# Designing a minibinder for DNA polymerase III polC-type

Target, DNA polymerase III polC-type from an unclassified Lactobacillus: MTLNFVAIDFETGNNERSSACSLGLAVVRNSEIQDSFYSLINPPTPITPDTQKIHGISNEDVANAPTFDQIWPHIQYFFKQDCLVAAHNAPFDLGVLRATANYYNIYFEPVLSIDTVTTSRKLYPEIRRHSLDAMTRYLKIDLPHHHRSIDDAIACAQILLTQEKHFGDFVLKGMVRSF

Starting minibinder: MKEEEKLRKLLAAIVEALEASRNARLRALAPRLREIAREEDVERLRREAARLLGERSSEEDAREVMRYIDEHGGPSFAKSQGDLFADYDGDDDQ

Computed backbone of the complex, before any changes:
């Protein structure tokens, strides 16, 4: 009846999975977004012009940002074994999370995950595209700055909450995986 | 598309999956969910279906049902129509 989860979104600086350069995180308790977290990340490898064109984050922007190991103590609670983590394309964001953490010798147990691309494809097969911007447009969810990690994470949370409201949590639980 | 029509198609698919289950506990839910699915008021339908399934099933039960729907289910509800890469980071809209 109620959902408890965190929705995450990473932006990366290059094609290395450990190149996280920003993190957005939306905390959902009792089916309500109750808190959020946003940080730039100083990645271990430079941000390329190609990725900067997508998300607008430069090497100068992250030069004084915390490294991921400095961020981890503030967020590690959300990545325990029984915690549910949502992302739009969850294998990507959880892969980035794990690779970025591993660069700093941070290891954590598998989490429960739910991919809002997967839920969207199953619950809305009538539309052709299930990208974040397509889903927010279709569901009439606000997405003010797509590719800004906190806005994308909040939108992901709202997609999952809308799906729970319309279809209930049974089918959503059926799409939960370990990562 | 109408959210009610999609919900009713989903419930019908779940009933079929429950009827096919080798687990007698899950099979026993099918007639109860079938009766709930006849409710004309969609909001009451949502509440009663959610209550039944939430109180009487686990995540593993839900995975069994969804797997059955994927393997035997009707094409329009359970089958994705989108290109996998079009929905992820290589998407022009991303």
């Amino acid at each position: 009846m109620t959902l408890n989860f965190v929705a995450i979104d990473f932006e990366t600086g290059n094609n290395e999975r450990s190149s996280a350069c920003s993190l957005g995180l939306a905390v959902v308790r009792n089916s309500e977004i109750q808190d959020s977290f946003y940080s730039l990340i100083n990645p271990p490898t430079p941000i390329t012009p190609d990725t900067q064109k997508i998300h607008g984050i430069s090497n100068e922007d992250v030069a004084n940002a915390p490294t991921f190991d400095q961020i981890w103590p503030h967020i590690q609670y959300f990545f325990k074994q029984d915690c549910l983590v949502a992302a739009h394309n969850a294998p990507f964001d959880l892969g980035v999370l794990r690779a970025t953490a591993n660069y700093y010798n941070i290891y954590f147990e598998p989490v429960l995950s739910i991919d809002t691309v997967t839920t969207s494809r199953k619950l809305y097969p009538e539309i052709r595209r299930h990208s974040l911007d397509a889903m927010t447009r279709y569901l009439k969810i606000d997405l003010p700055h797509h590719h800004r990690s906190i806005d994308d994470a909040i939108a992901c949370a709202q997609i999952l909450l809308t799906q729970e409201k319309h279809f209930g949590d049974f089918v959503l639980k059926g799409m939960v995986r370990s990562f | 598309m109408k959210e009610e029509e999609k919900l009713r198609k989903l419930l019908a698919a779940i009933v079929e999956a429950l009827e096919a289950s080798r687990n007698a506990r899950l099979r026993a839910l099918a007639p109860r969910l079938r009766e709930i699915a006849r409710e004309e008021d969609v909001e009451r339908l949502r509440r009663e279906a959610a209550r039944l399934l939430g109180e009487r099933s686990s995540e593993e039960d839900a995975r069994e049902v969804m797997r059955y729907i994927d393997e035997h289910g009707g094409p329009s509800f359970a089958k994705s129509q989108g290109d996998l890469f079009a929905d992820y980071d290589g998407d022009d809209d991303q």

Every structure and outcome here is a computer prediction, not an experimental measurement.

## Q81->F and A86->L

Problem: How do Q81->F in a binder loop and A86->L in helix 5 compare with the starting design, our first reference?

Solution: The result is a large predicted loss. Neither original residue holds a steady target contact, and the more hydrophobic candidate has no reliable binding pose, so contacts offer no explanation. The reference stays.

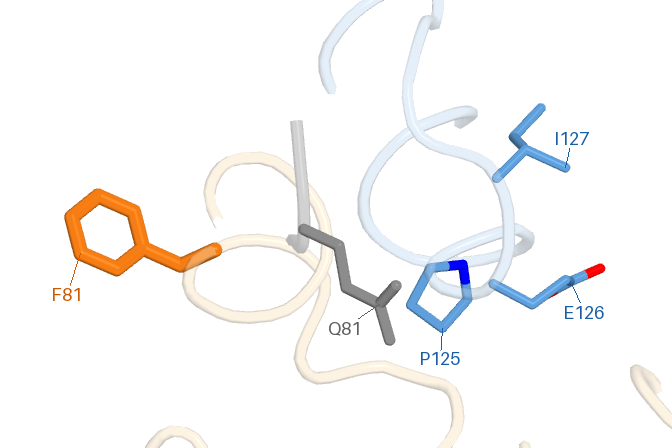
Q81->F overlaid on the earlier pose near target P125, E126 and I127, with the old side chain gray, the new orange and target residues blue. Here and below, any dashes link polar atoms that lie close in one sampled model; a bond that most other predictions lack is treated as absent in the text.

## A62->S and D87->E

Problem: What follows from A62->S in binder helix 4 with D87->E in helix 5?

Solution: This candidate comes out behind in the prediction and is dropped. A62 packs against target F170 and K173. Serine keeps F170 and hydrogen-bonds to the backbone of target F170 and G174, but loses K173. The pose shifts, and binder M66 leaves G174. Position 87 makes no steady contact either way. Lost packing may outweigh the new bonds, though neither substitution is isolated.

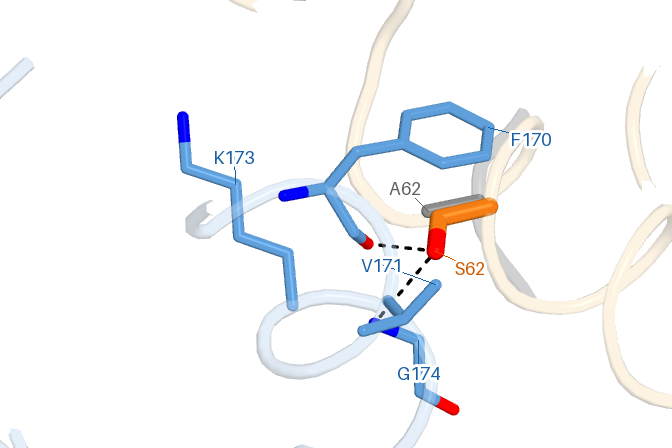
A62->S beside target F170, V171, K173 and G174.

## S76->M

Problem: What does S76->M do in a binder loop?

Solution: The modelled interaction gets stronger, and this becomes the reference. Serine only grazes target P125, and methionine has no steady partner. However, the pose shifts and binder L7 now packs against target F167, suggesting an indirect benefit.

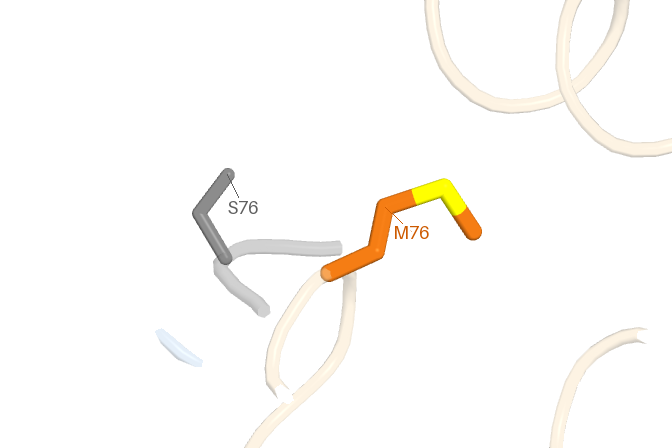
S76->M, with no target residue near enough to draw.

## G54->P

Problem: How does G54->P fare in binder helix 3?

Solution: It falls far behind in the prediction and is discarded. Glycine merely brushes target M1, yet with proline no dependable pose emerges. Proline lacks the backbone hydrogen that helices use for bonding, so it may distort this one.

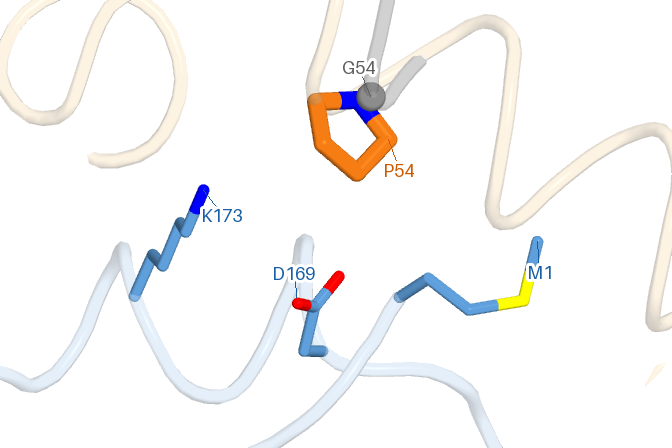
G54->P near target M1, D169 and K173.

## F85->Q

Problem: What is the effect of F85->Q in binder helix 5?

Solution: The prediction is essentially unchanged, so the reference stays. Neither side chain steadily contacts the target. Binder L84 and D87 gain packing against target R121, and the L84 backbone hydrogen-bonds to it, without evident benefit.

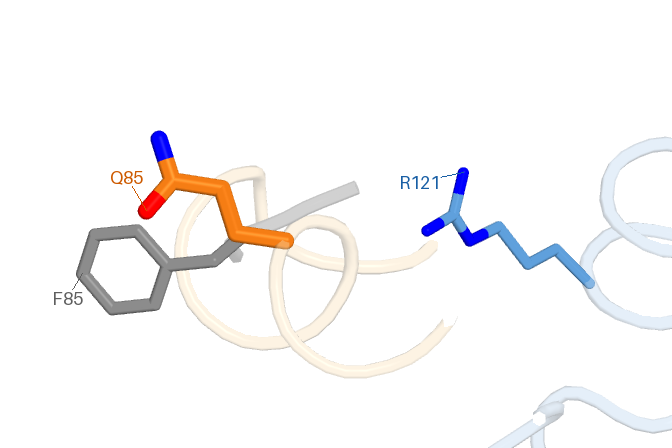
F85->Q near target R121.

## E3->H

Problem: What happens with E3->H in binder helix 1?

Solution: The modelled interaction gets weaker, and E3 is retained. Both residues pack against target H166, but binder R46 loses its hydrogen bond to the H166 backbone. The acidic glutamate may help position that arginine.

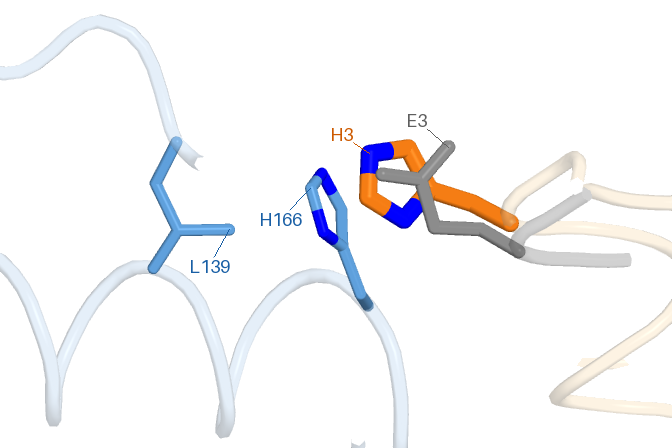
E3->H beside target L139 and H166.

## E59->D and A62->S

Problem: How do E59->D and A62->S fare together in binder helix 4?

Solution: They bring a large predicted loss and are dropped. In the reference, E59 packs against target K173 and V176, and A62 against target F170 and K173. The candidate has no trustworthy pose. The shorter aspartate may compound the introduction of a polar serine, but it is never tested alone.

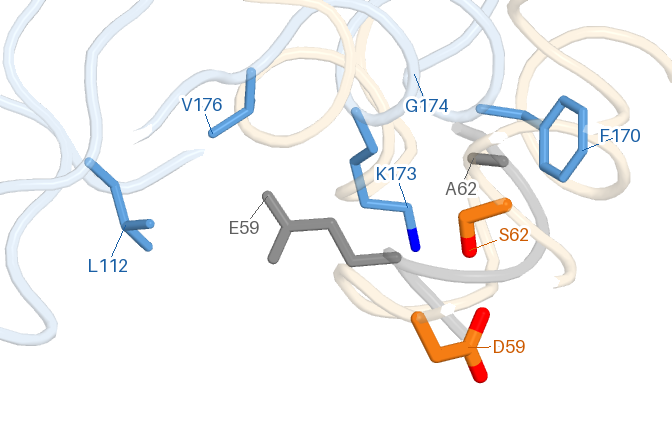
E59->D and A62->S overlaid on the earlier pose near target F170, K173, G174 and V176.

## F77->Y

Problem: What does F77->Y change in a binder loop?

Solution: The candidate trails the reference in the prediction, so F77 stays. Either ring packs against target K122, although the pose shifts with tyrosine. The contacts do not reveal why an added hydroxyl is unfavorable.

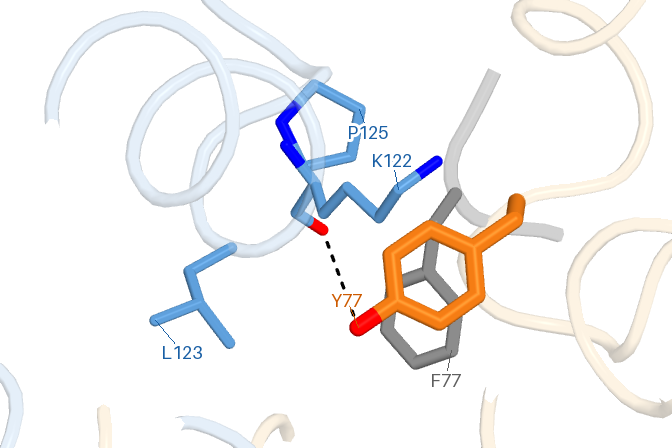
F77->Y beside target K122, L123 and P125.

## K6->Y

Problem: How does K6->Y perform in binder helix 1?

Solution: It gives a predicted loss and is set aside. Lysine hydrogen-bonds to the target L123 backbone, forms a salt bridge with target E126, and packs against Y124, E126 and F167. In a shifted pose, tyrosine only packs against target P125 and F167. Binder K2 takes over the E126 salt bridge and L84 meets target R121, apparently without compensating.

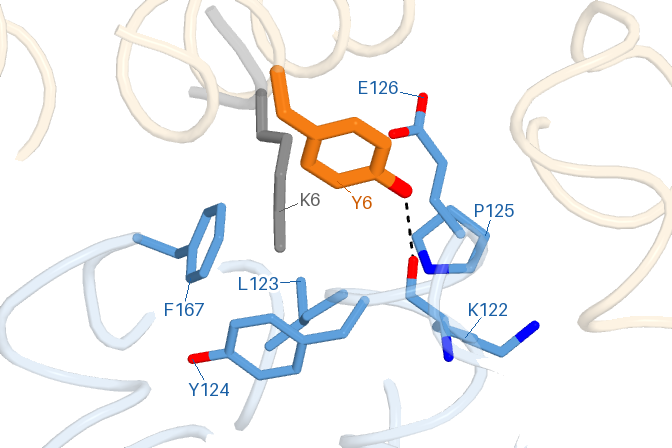
K6->Y beside target L123, Y124, P125, E126 and F167.

## F77->M

Problem: What comes of F77->M in the binder loop?

Solution: The modelled interaction weakens, leaving the reference in place. Methionine still packs against target K122, while the pose moves and binder D87 gains a salt bridge with target R121. Together with the tyrosine result, this suggests a preference for phenylalanine's rigid, nonpolar ring.

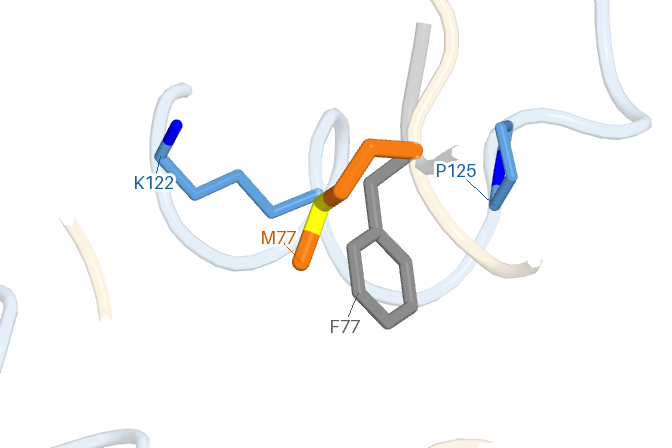
F77->M beside target K122 and P125.

## K6->Y and F77->M

Problem: What happens when the binder carries both K6->Y and F77->M?

Solution: The pair comes out behind in the prediction, as each does alone, and is dropped. Y6 packs against target Y124, P125, E126 and F167 but lacks lysine's polar bonds, while M77 only skims target K122 and P125. The shifted pose adds a salt bridge from binder K9 to E126 and a hydrogen bond from the binder L84 backbone to target R121. It also puts binder E5 near the like-charged E126, which may offset them.

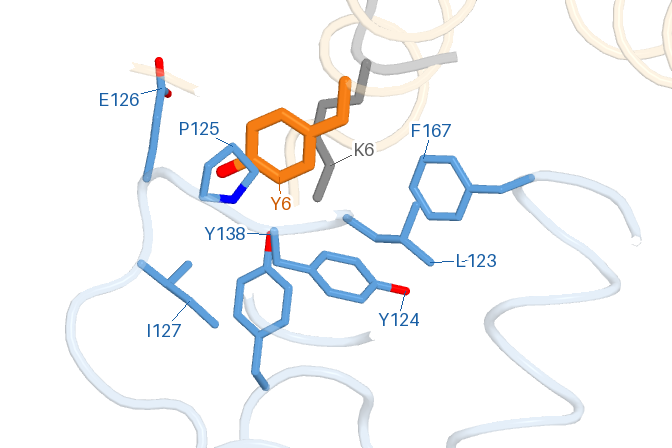
K6->Y near target Y124, P125, E126 and F167.

## M66->F

Problem: How does M66->F fare in binder helix 4?

Solution: A predicted loss keeps M66 in place. Methionine packs against target V171 and G174, whereas phenylalanine retains only V171. Binder D87 gains a salt bridge with target R121, but the flexible methionine probably fits this surface better than a ring.

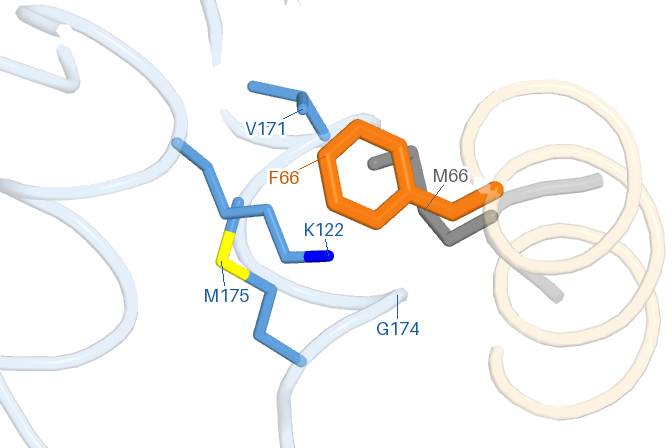
M66->F beside target K122, V171, G174 and M175.

## K6->M and L53->F

Problem: What results from K6->M in binder helix 1 with L53->F in helix 3?

Solution: This candidate comes out ahead in the prediction and becomes the reference. The pose shifts, and M6 packs against target P125 and F167, giving up lysine's hydrogen bond and salt bridge. F53, like leucine, packs against target F170, perhaps benefiting from ring-to-ring contact. Neither substitution can take sole credit, but lysine's polar bonds appear dispensable in this combination.

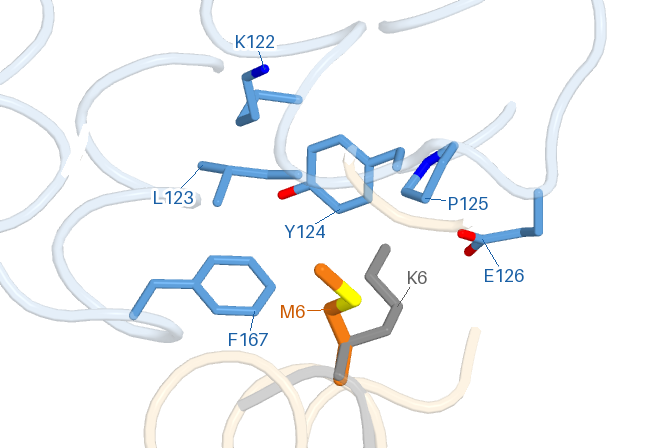
K6->M beside target L123, Y124, P125, E126 and F167.

## R46->Y

Problem: What is the effect of R46->Y in binder helix 3?

Solution: The modelled interaction gets much weaker, so R46 stays. Arginine packs against target H166 and hydrogen-bonds to its backbone, while the tyrosine candidate yields no reliable pose. As with E3->H, losing that bond may be costly.

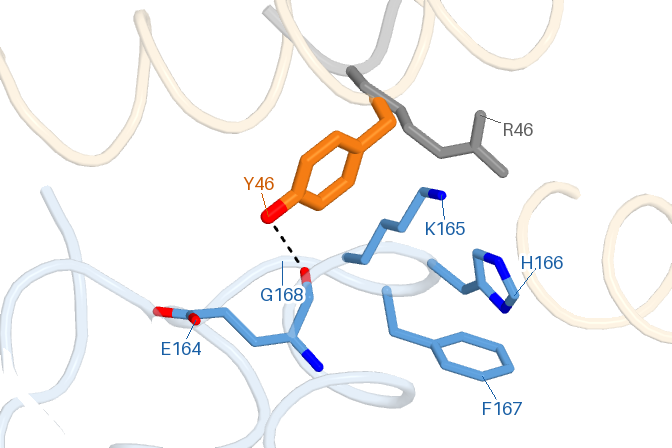
R46->Y near target K165, H166 and F167.

## D70->N and F77->M

Problem: How does D70->N in binder helix 4 combine with the loop substitution F77->M?

Solution: The predicted loss is large, and both are discarded. In the reference, D70 forms a salt bridge with target K122, which F77 now touches only lightly. The candidate's pose is uncertain. Neutralizing D70 plausibly hurts, but F77->M is already unfavorable alone in an earlier reference.

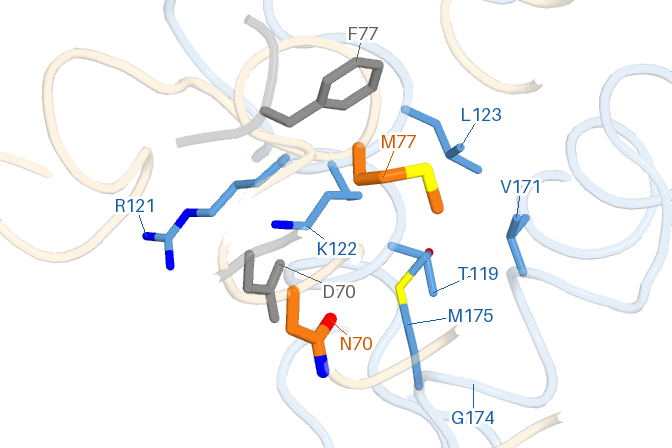
D70->N and F77->M overlaid on the earlier pose near target R121, K122 and L123.

## D61->A and Q81->D

Problem: What follows from D61->A in binder helix 4 with Q81->D in a loop?

Solution: The candidate lands far behind in the prediction and is dropped. D61 only grazes target F170, and Q81 has no steady partner, yet no dependable pose remains. Such sparse contacts cannot explain the result.

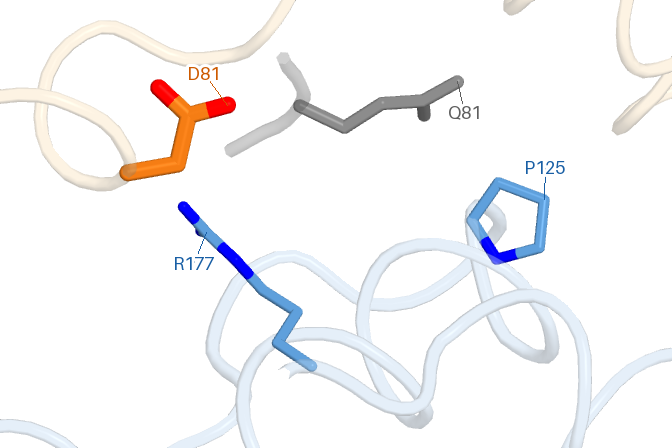
Q81->D overlaid on the earlier pose near target P125 and R177.

## I14->Q and M66->I

Problem: How do I14->Q in binder helix 1 and M66->I in helix 4 perform?

Solution: They produce a large predicted loss, and the reference stands. I14 packs against target F170, but in the shifted pose the polar glutamine only brushes F170 and V171. I66 keeps target G174 and loses V171. Both substitutions thin the hydrophobic packing, so either could be responsible.

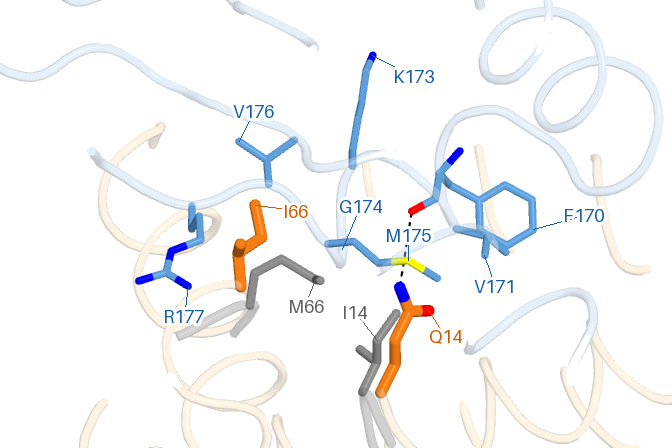
I14->Q and M66->I near target F170, V171 and G174, with the old binder overlaid on the new pose.

## What the predictions favor

The best design carries K6->M, L53->F and S76->M. It is predicted to be far ahead of the start, with a confidently modelled interface.

Final sequence: MKEEEMLRKLLAAIVEALEASRNARLRALAPRLREIAREEDVERLRREAARLFGERSSEEDAREVMRYIDEHGGPMFAKSQGDLFADYDGDDDQ

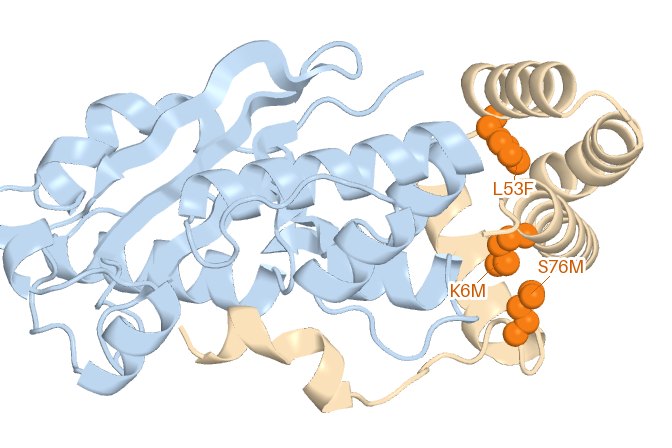
The final complex, with the target pale blue, the binder pale orange and substituted side chains as orange spheres.

The predictions favor nonpolar cover over target F167, F170, V171 and G174. Binder M6 and L7 meet F167, L10 meets V171, and I14, F53, A62 and V65 surround F170. A flexible methionine at binder position 66 spans V171 and G174.

Around this patch, they favor binder R46 bonding to the target H166 backbone with E3 alongside, an acidic D70 facing target K122, and the long E59 against target K173, although the last two are tested only in pairs. Phenylalanine is preferred at binder position 77, and methionine at 76 seems to help indirectly.

The models argue against proline at binder position 54, tyrosine at 6 or 46, and, from paired substitutions, polar residues at 14 or 62. Both candidates that replace binder Q81 also fare badly. New contacts with target R121 bring no predicted gain in these comparisons, so preserving the hydrophobic patch and its polar anchors looks more useful.